Designing a nanobody against KhpA

The target is the RNA-binding protein KhpA from Bacillaceae.

Target sequence: MLKELVVTIARSLVDHPDDVDVQEEEVDGMTVFTLSVHEEDIGKVIGKSGRVANAIRNVLTAANRNQGKVRLNIAD

Starting nanobody, numbered sequentially along the chain: QVQLVESGGGLVQAGGSLRLSCAASGRTFSIKLMAWFRRAPGKEREFVAAISFTRDRTYYTDSVKGRFTISRDHAKNTVSLQMNSLRPEDTAVYYCAANSSGDLLEEAFDSWGQGTRVTVSA

The two are predicted to dock like this:
Amino acid sequence: MLKELVVTIARSLVDHPDDVDVQEEEVDGMTVFTLSVHEEDIGKVIGKSGRVANAIRNVLTAANRNQGKVRLNIAD
Amino acid sequence: QVQLVESGGGLVQAGGSLRLSCAASGRTFSIKLMAWFRRAPGKEREFVAAISFTRDRTYYTDSVKGRFTISRDHAKNTVSLQMNSLRPEDTAVYYCAANSSGDLLEEAFDSWGQGTRVTVSA
Repeated sequence: MLKELVVTIARSLVDHPDDVDVQEEEVDGMTVFTLSVHEEDIGKVIGKSGRVANAIRNVLTAANRNQGKVRLNIAD
Repeated sequence: QVQLVESGGGLVQAGGSLRLSCAASGRTFSIKLMAWFRRAPGKEREFVAAISFTRDRTYYTDSVKGRFTISRDHAKNTVSLQMNSLRPEDTAVYYCAANSSGDLLEEAFDSWGQGTRVTVSA
């Protein structure tokens, strides 16, 4: 559910939606999403001063309804 | 663990060029990414460019694409930022940063230089 949310958001932000990949894992009670996008789209998912990445994290935290911390990584 | 030292900042006229350098020392084997961030007066620090040591890829924020080039010298553990066609809005303190995680988000960078000032006059 949260993984699909990250995929949906990322695909709407990038120029190469077919290259979007999201991996989910649990680390010490924290849910970690690792987002991979086309190299030309990195700036679109980070955004100015990290604003886009932070907005994504905030949405995921709210959607997780306080069931633990959510972390977003953007893979090279 | 990793020490970073920037150099090459200065005053330049709009349309001009500067080359910044960042020398890494210490436990440099663990570095996966090196990047440049910048902070303009009165603004938040922002991502400029990054280079992957593991994937041999470069990444740029949209406002610098085509004008800035990040490159790496393996022999010297040095990363450079060639800045061409400079504009007054490029005026900032430029920081070199590194991490061992491969995560491009600013908070994942755990080694930082002290910064080098670039001023672009009209």

All structures and binding outcomes here are computed predictions, and none has been checked by experiment.

1. What does D103L do to the starting design, whose CDR3 residue D103 rests against target N73 and hydrogen-bonds to the backbone of target I74? The change is predicted to weaken binding, so the starting design remains the parent. The mutant has no reliable pose from which to read new contacts. Leucine is similar to aspartate in size, which suggests that the missing carboxylate matters.

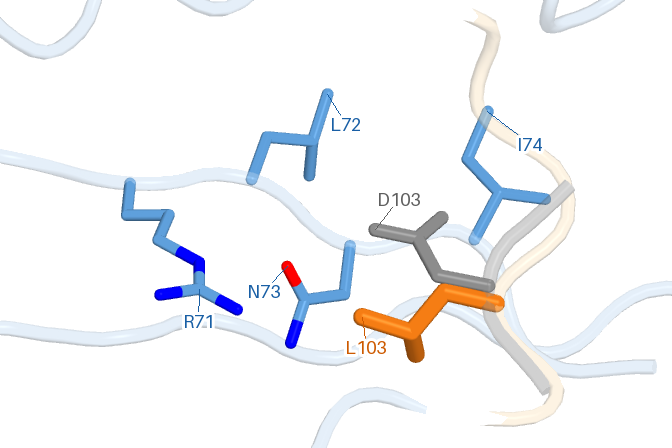
D103L is overlaid on the parent's pose, with the old side chain in gray, the new one in orange and target R71, L72, N73 and I74 in blue. Each close-up shows one of several predicted models, with close polar atoms joined by dashes; the discussion ignores those that don't recur across predictions.

2. In CDR3, E107 forms a salt bridge with target R57. What happens when E107R reverses its charge? This mutant is predicted to strengthen binding and becomes the parent. The salt bridge is gone, and the new arginine lies near target R71, another positive residue. Both would normally be unfavorable, so these contacts do not explain the gain.

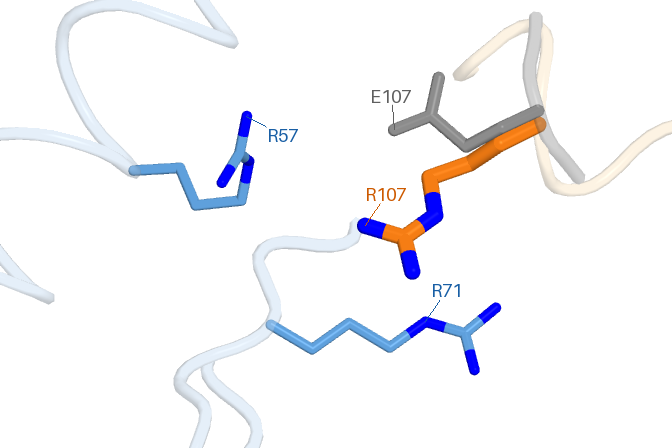
E107R is shown with target R57 and R71.

3. Binder L104 lies against target I42, I74 and D76, and its backbone hydrogen-bonds to that of I74. How does the isomeric change L104I fare? It is predicted to weaken binding greatly and is dropped. The mutant cannot be placed with confidence. Isoleucine is just as hydrophobic but branches closer to the main chain, so this site probably depends on side-chain shape.

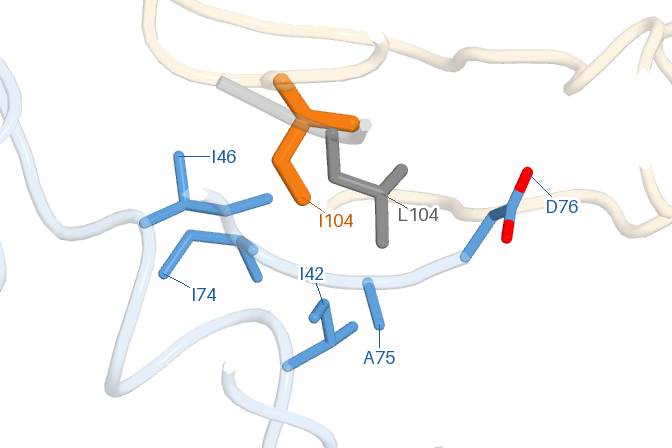
L104I is shown among target I42, I46, I74, A75 and D76.

4. The next CDR3 residue, L105, touches target A53 and I74 in the parent. What follows from L105F? Predicted binding is much weaker, and leucine stays. No dependable pose emerges, but a rigid aromatic ring may be too bulky for the space beside these nonpolar residues.

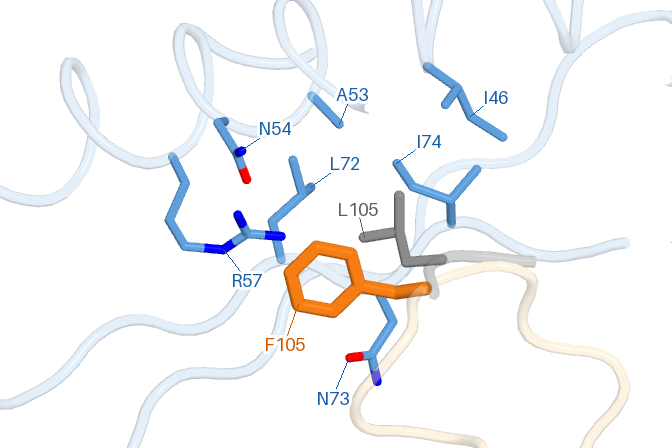
L105F appears with nearby target residues, including I46, A53 and I74.

5. What if D103G removes the binder side chain that meets target N73 and the I74 backbone? The change is predicted to weaken binding sharply and is not kept. The resulting pose is uncertain. Glycine gives up the carboxylate and adds backbone flexibility, either of which could unsettle this stretch of CDR3.

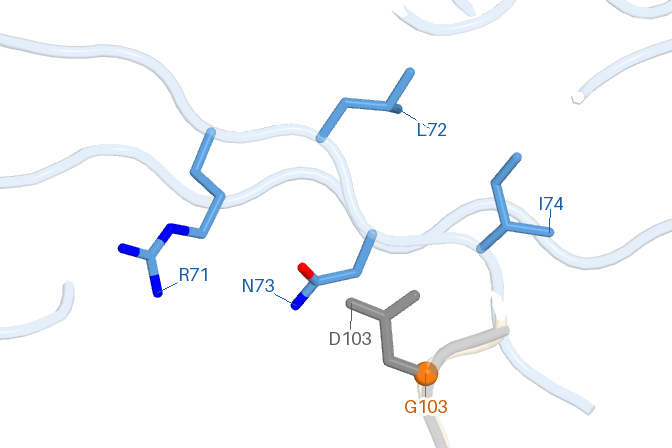
D103G is shown beside target R71, L72, N73 and I74.

6. The binder's own R57, in CDR2, only grazes target E39 and D76. What is the effect of R57K? It is predicted to strengthen binding, and it joins E107R in the parent. Lysine makes light contact with E39, while binder Y59 loses its hydrogen bond to the backbone of target D76. A slimmer positive side chain may fit better near the acidic E39, though the contacts offer no clear explanation.

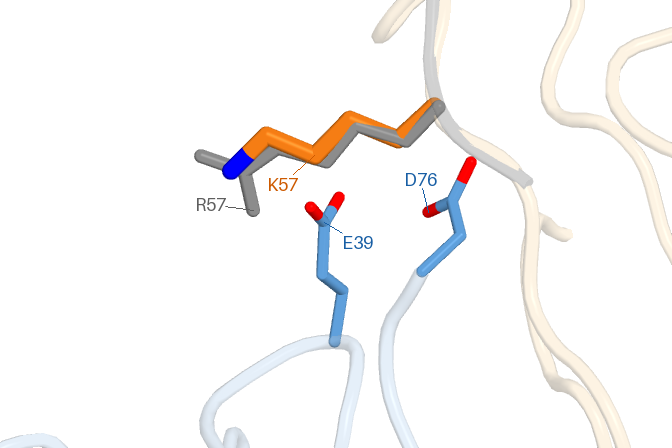
Binder R57K is shown with target E39 and D76.

7. D103N puts a neutral amide in place of the binder carboxylate that sits against target N73 and bonds to the I74 backbone. How does it compare with the parent? It is predicted to weaken binding greatly, so aspartate stays. Asparagine preserves these contacts and even adds a hydrogen bond to N73, but binder F47 loses touch with target I46, and binder L105 with target A53. The aspartate may help seat the whole nanobody in a way that an extra local bond cannot replace.

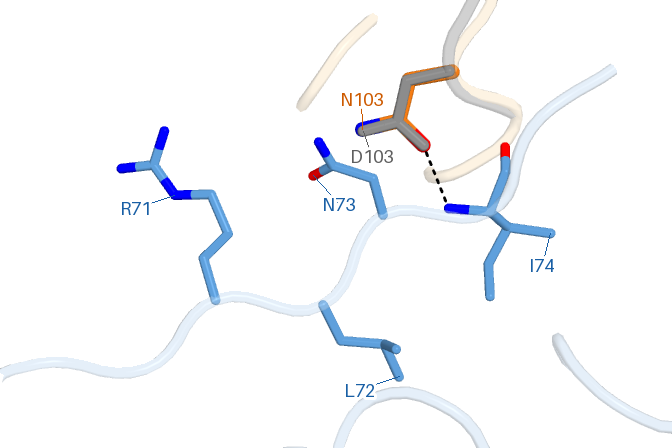
D103N appears alongside target R71, L72, N73 and I74.

8. In the current parent, binder R107 leans on target R71 despite their like charges and hydrogen-bonds to the backbone of target L72. What does R107T do? Binding is predicted to weaken substantially, and arginine is retained. There is no trustworthy pose, but threonine is probably too short to reach the L72 backbone. That reach might also be part of arginine's advantage over glutamate.

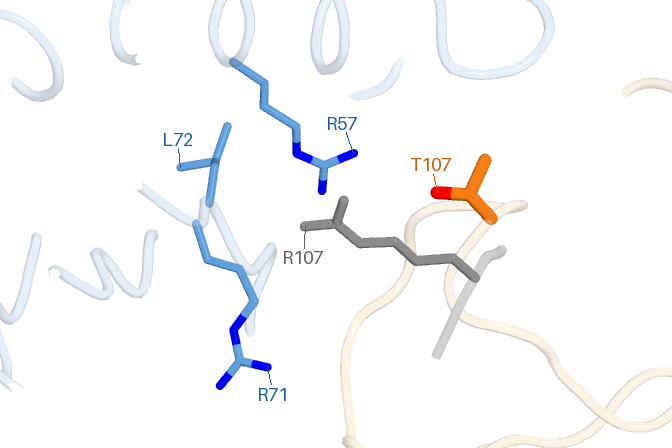
R107T is shown with target R57, R71 and L72.

9. In CDR1, K32 makes only glancing contact with target D76. Does K32R, which keeps the charge, make a difference? It is predicted to strengthen binding greatly and is carried forward with R57K and E107R. The arginine forms a salt bridge with D76. Its longer side chain and broad guanidinium group likely engage an acid that lysine could scarcely reach.

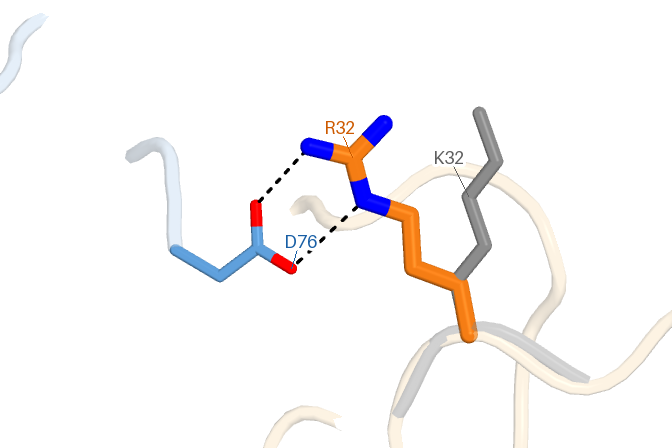
K32R is shown next to target D76.

10. What comes of L104F, which enlarges the binder leucine lying against target I42, I74 and D76? The change is predicted to weaken binding and is set aside. Phenylalanine keeps those contacts and the backbone bond to I74, and also reaches target I46 and A75. Binder R55 gains a hydrogen bond to the D76 backbone, but binder L33 and L105 lose their contacts with target D76 and A53, respectively. The ring seems to win its extra contacts at the expense of the surrounding fit.

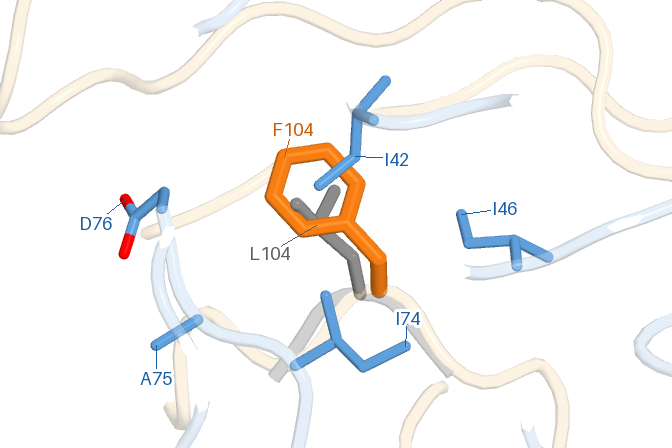
L104F appears among target I42, I46, I74, A75 and D76.

11. Binder L105 still touches target A53 and I74. How does L105F fare now that the parent carries R57K and K32R? Once more it is predicted to weaken binding severely, and the parent stands. The pose is again unresolved. The same result in both backgrounds points to a local problem, plausibly the bulk of the ring.

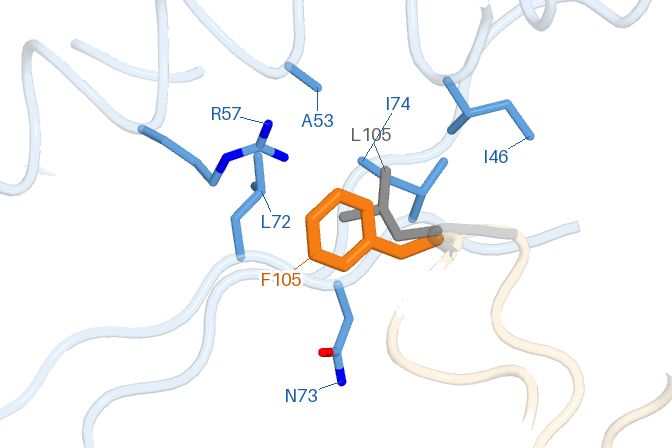
L105F is shown with surrounding target residues, including A53, R57 and I74.

12. What happens when D103V places a small branched side chain where the binder's aspartate meets target N73 and the I74 backbone? The mutant is predicted to bind far more weakly and is discarded. No convincing arrangement of the complex is found. Valine lacks the carboxylate, as does every earlier substitute here, and that is the likeliest cause.

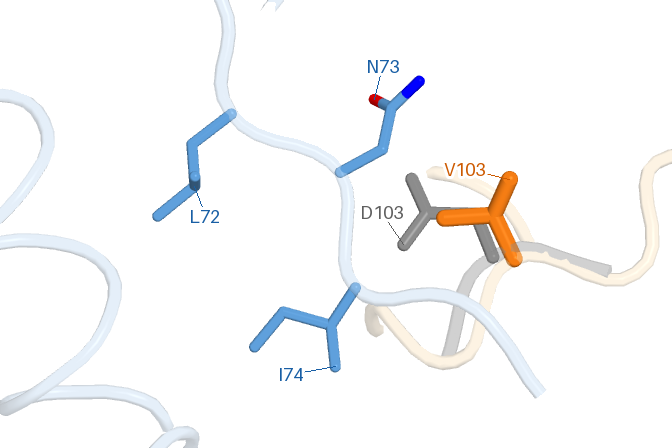
D103V is overlaid on the parent's pose beside target L72, N73 and I74.

13. Binder R32 holds a salt bridge to target D76. What results from shortening it with R32S? This is predicted to weaken binding, so arginine remains. Serine hardly reaches D76, although binder T54 gains a hydrogen bond to that residue. The neutral bond apparently does not make up for the lost charge pair.

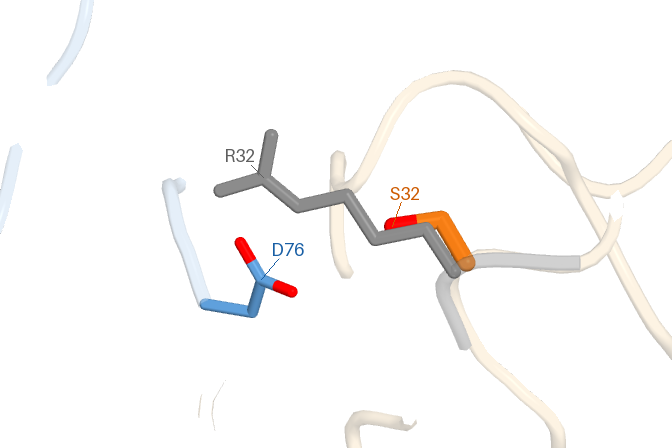
R32S is shown with target D76.

14. In CDR2, S52 nestles against target D76 and hydrogen-bonds to it. What does S52I bring? It is predicted to weaken binding by a wide margin, and serine is kept. The mutant's placement is too uncertain to interpret. Isoleucine has no hydroxyl to offer and probably pushes nonpolar bulk against a charged residue.

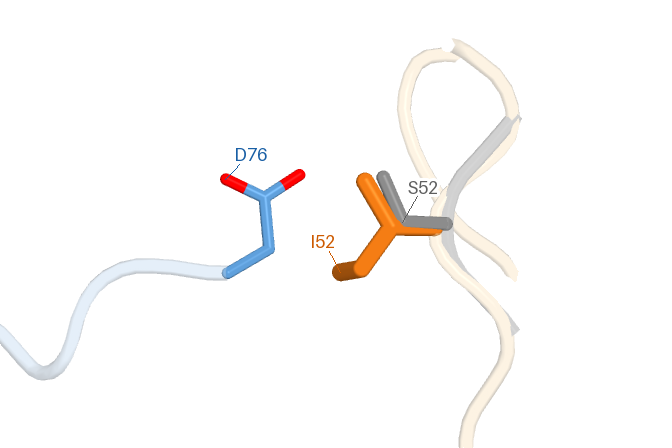
S52I is overlaid on the parent's pose next to target D76.

15. How does the interface respond to L105K, at the binder position touching target A53 and I74? Predicted binding weakens greatly, leaving the parent unchanged. No reliable pose is available, but burying a charged amine against nonpolar side chains would be costly. Together with L105F, this suggests that the site needs both hydrophobicity and moderate size.

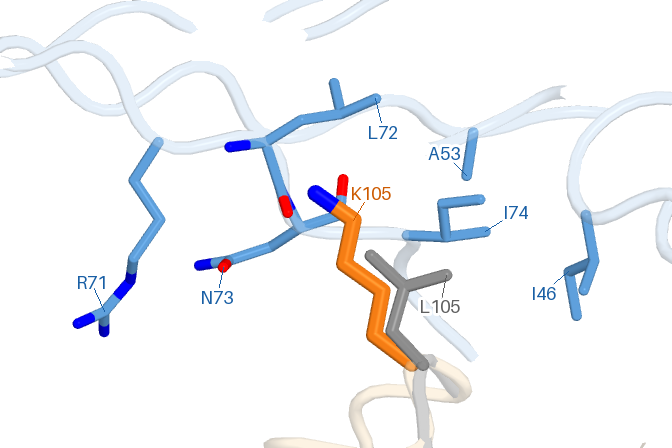
L105K is overlaid on the parent's pose among target residues including I46, A53 and I74.

16. What does D103I do in place of the binder aspartate that contacts target N73 and the I74 backbone? It is predicted to weaken binding drastically and is not adopted. The complex cannot be modelled with confidence. Nonpolar side chains, glycine and asparagine all fall short here, which suggests a need for the carboxylate itself, even though it forms no modelled salt bridge with the target.

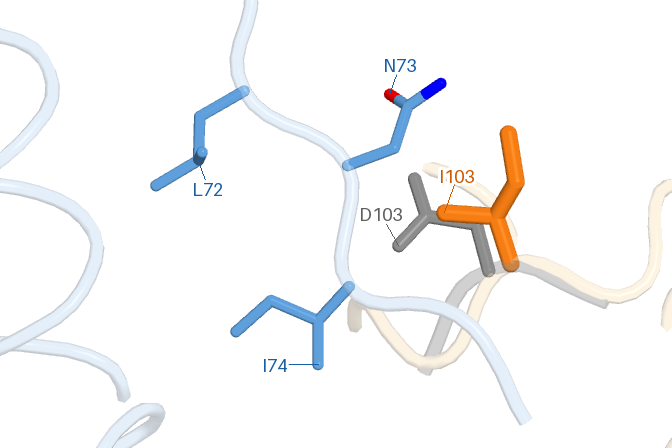
D103I is overlaid on the parent's pose with target L72, N73 and I74.

The best design carries K32R, R57K and E107R. Its interface is modelled with confidence, and it is predicted to bind much more strongly than the starting nanobody.

Final sequence: QVQLVESGGGLVQAGGSLRLSCAASGRTFSIRLMAWFRRAPGKEREFVAAISFTRDKTYYTDSVKGRFTISRDHAKNTVSLQMNSLRPEDTAVYYCAANSSGDLLERAFDSWGQGTRVTVSA

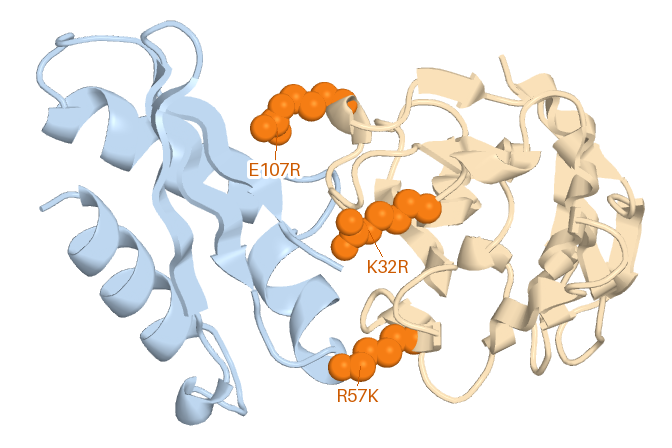
The final complex shows the target in pale blue and the binder in pale orange, with the side chains from K32R, R57K and E107R as orange spheres.

The predictions favor a binder whose CDR3 runs along the end of the target chain, with the backbones of binder G102 and L104 bonding to those of target D76 and I74. In this loop they prefer aspartate at 103, leucine at 104 and 105 against target I42, A53 and I74, and arginine at 107, which reaches the backbone of target L72.

Around target D76, they favor arginine at binder position 32 for a salt bridge and a small, hydrogen-bonding serine at 52. Lysine is preferred to arginine at binder position 57, beside target E39. Binder L33, R55 and Y59 also touch D76, binder F47 covers target I42 and I46, and binder E44 and D62 form salt bridges with target R51 and K44, though no mutant tests these positions.

The predictions argue against removing the carboxylate at 103, putting isoleucine at 104 or 52, placing phenylalanine at 104 or 105, adding a positive charge at 105, and shortening the arginines at 32 or 107. They also caution against gaining a local contact at the cost of packing elsewhere.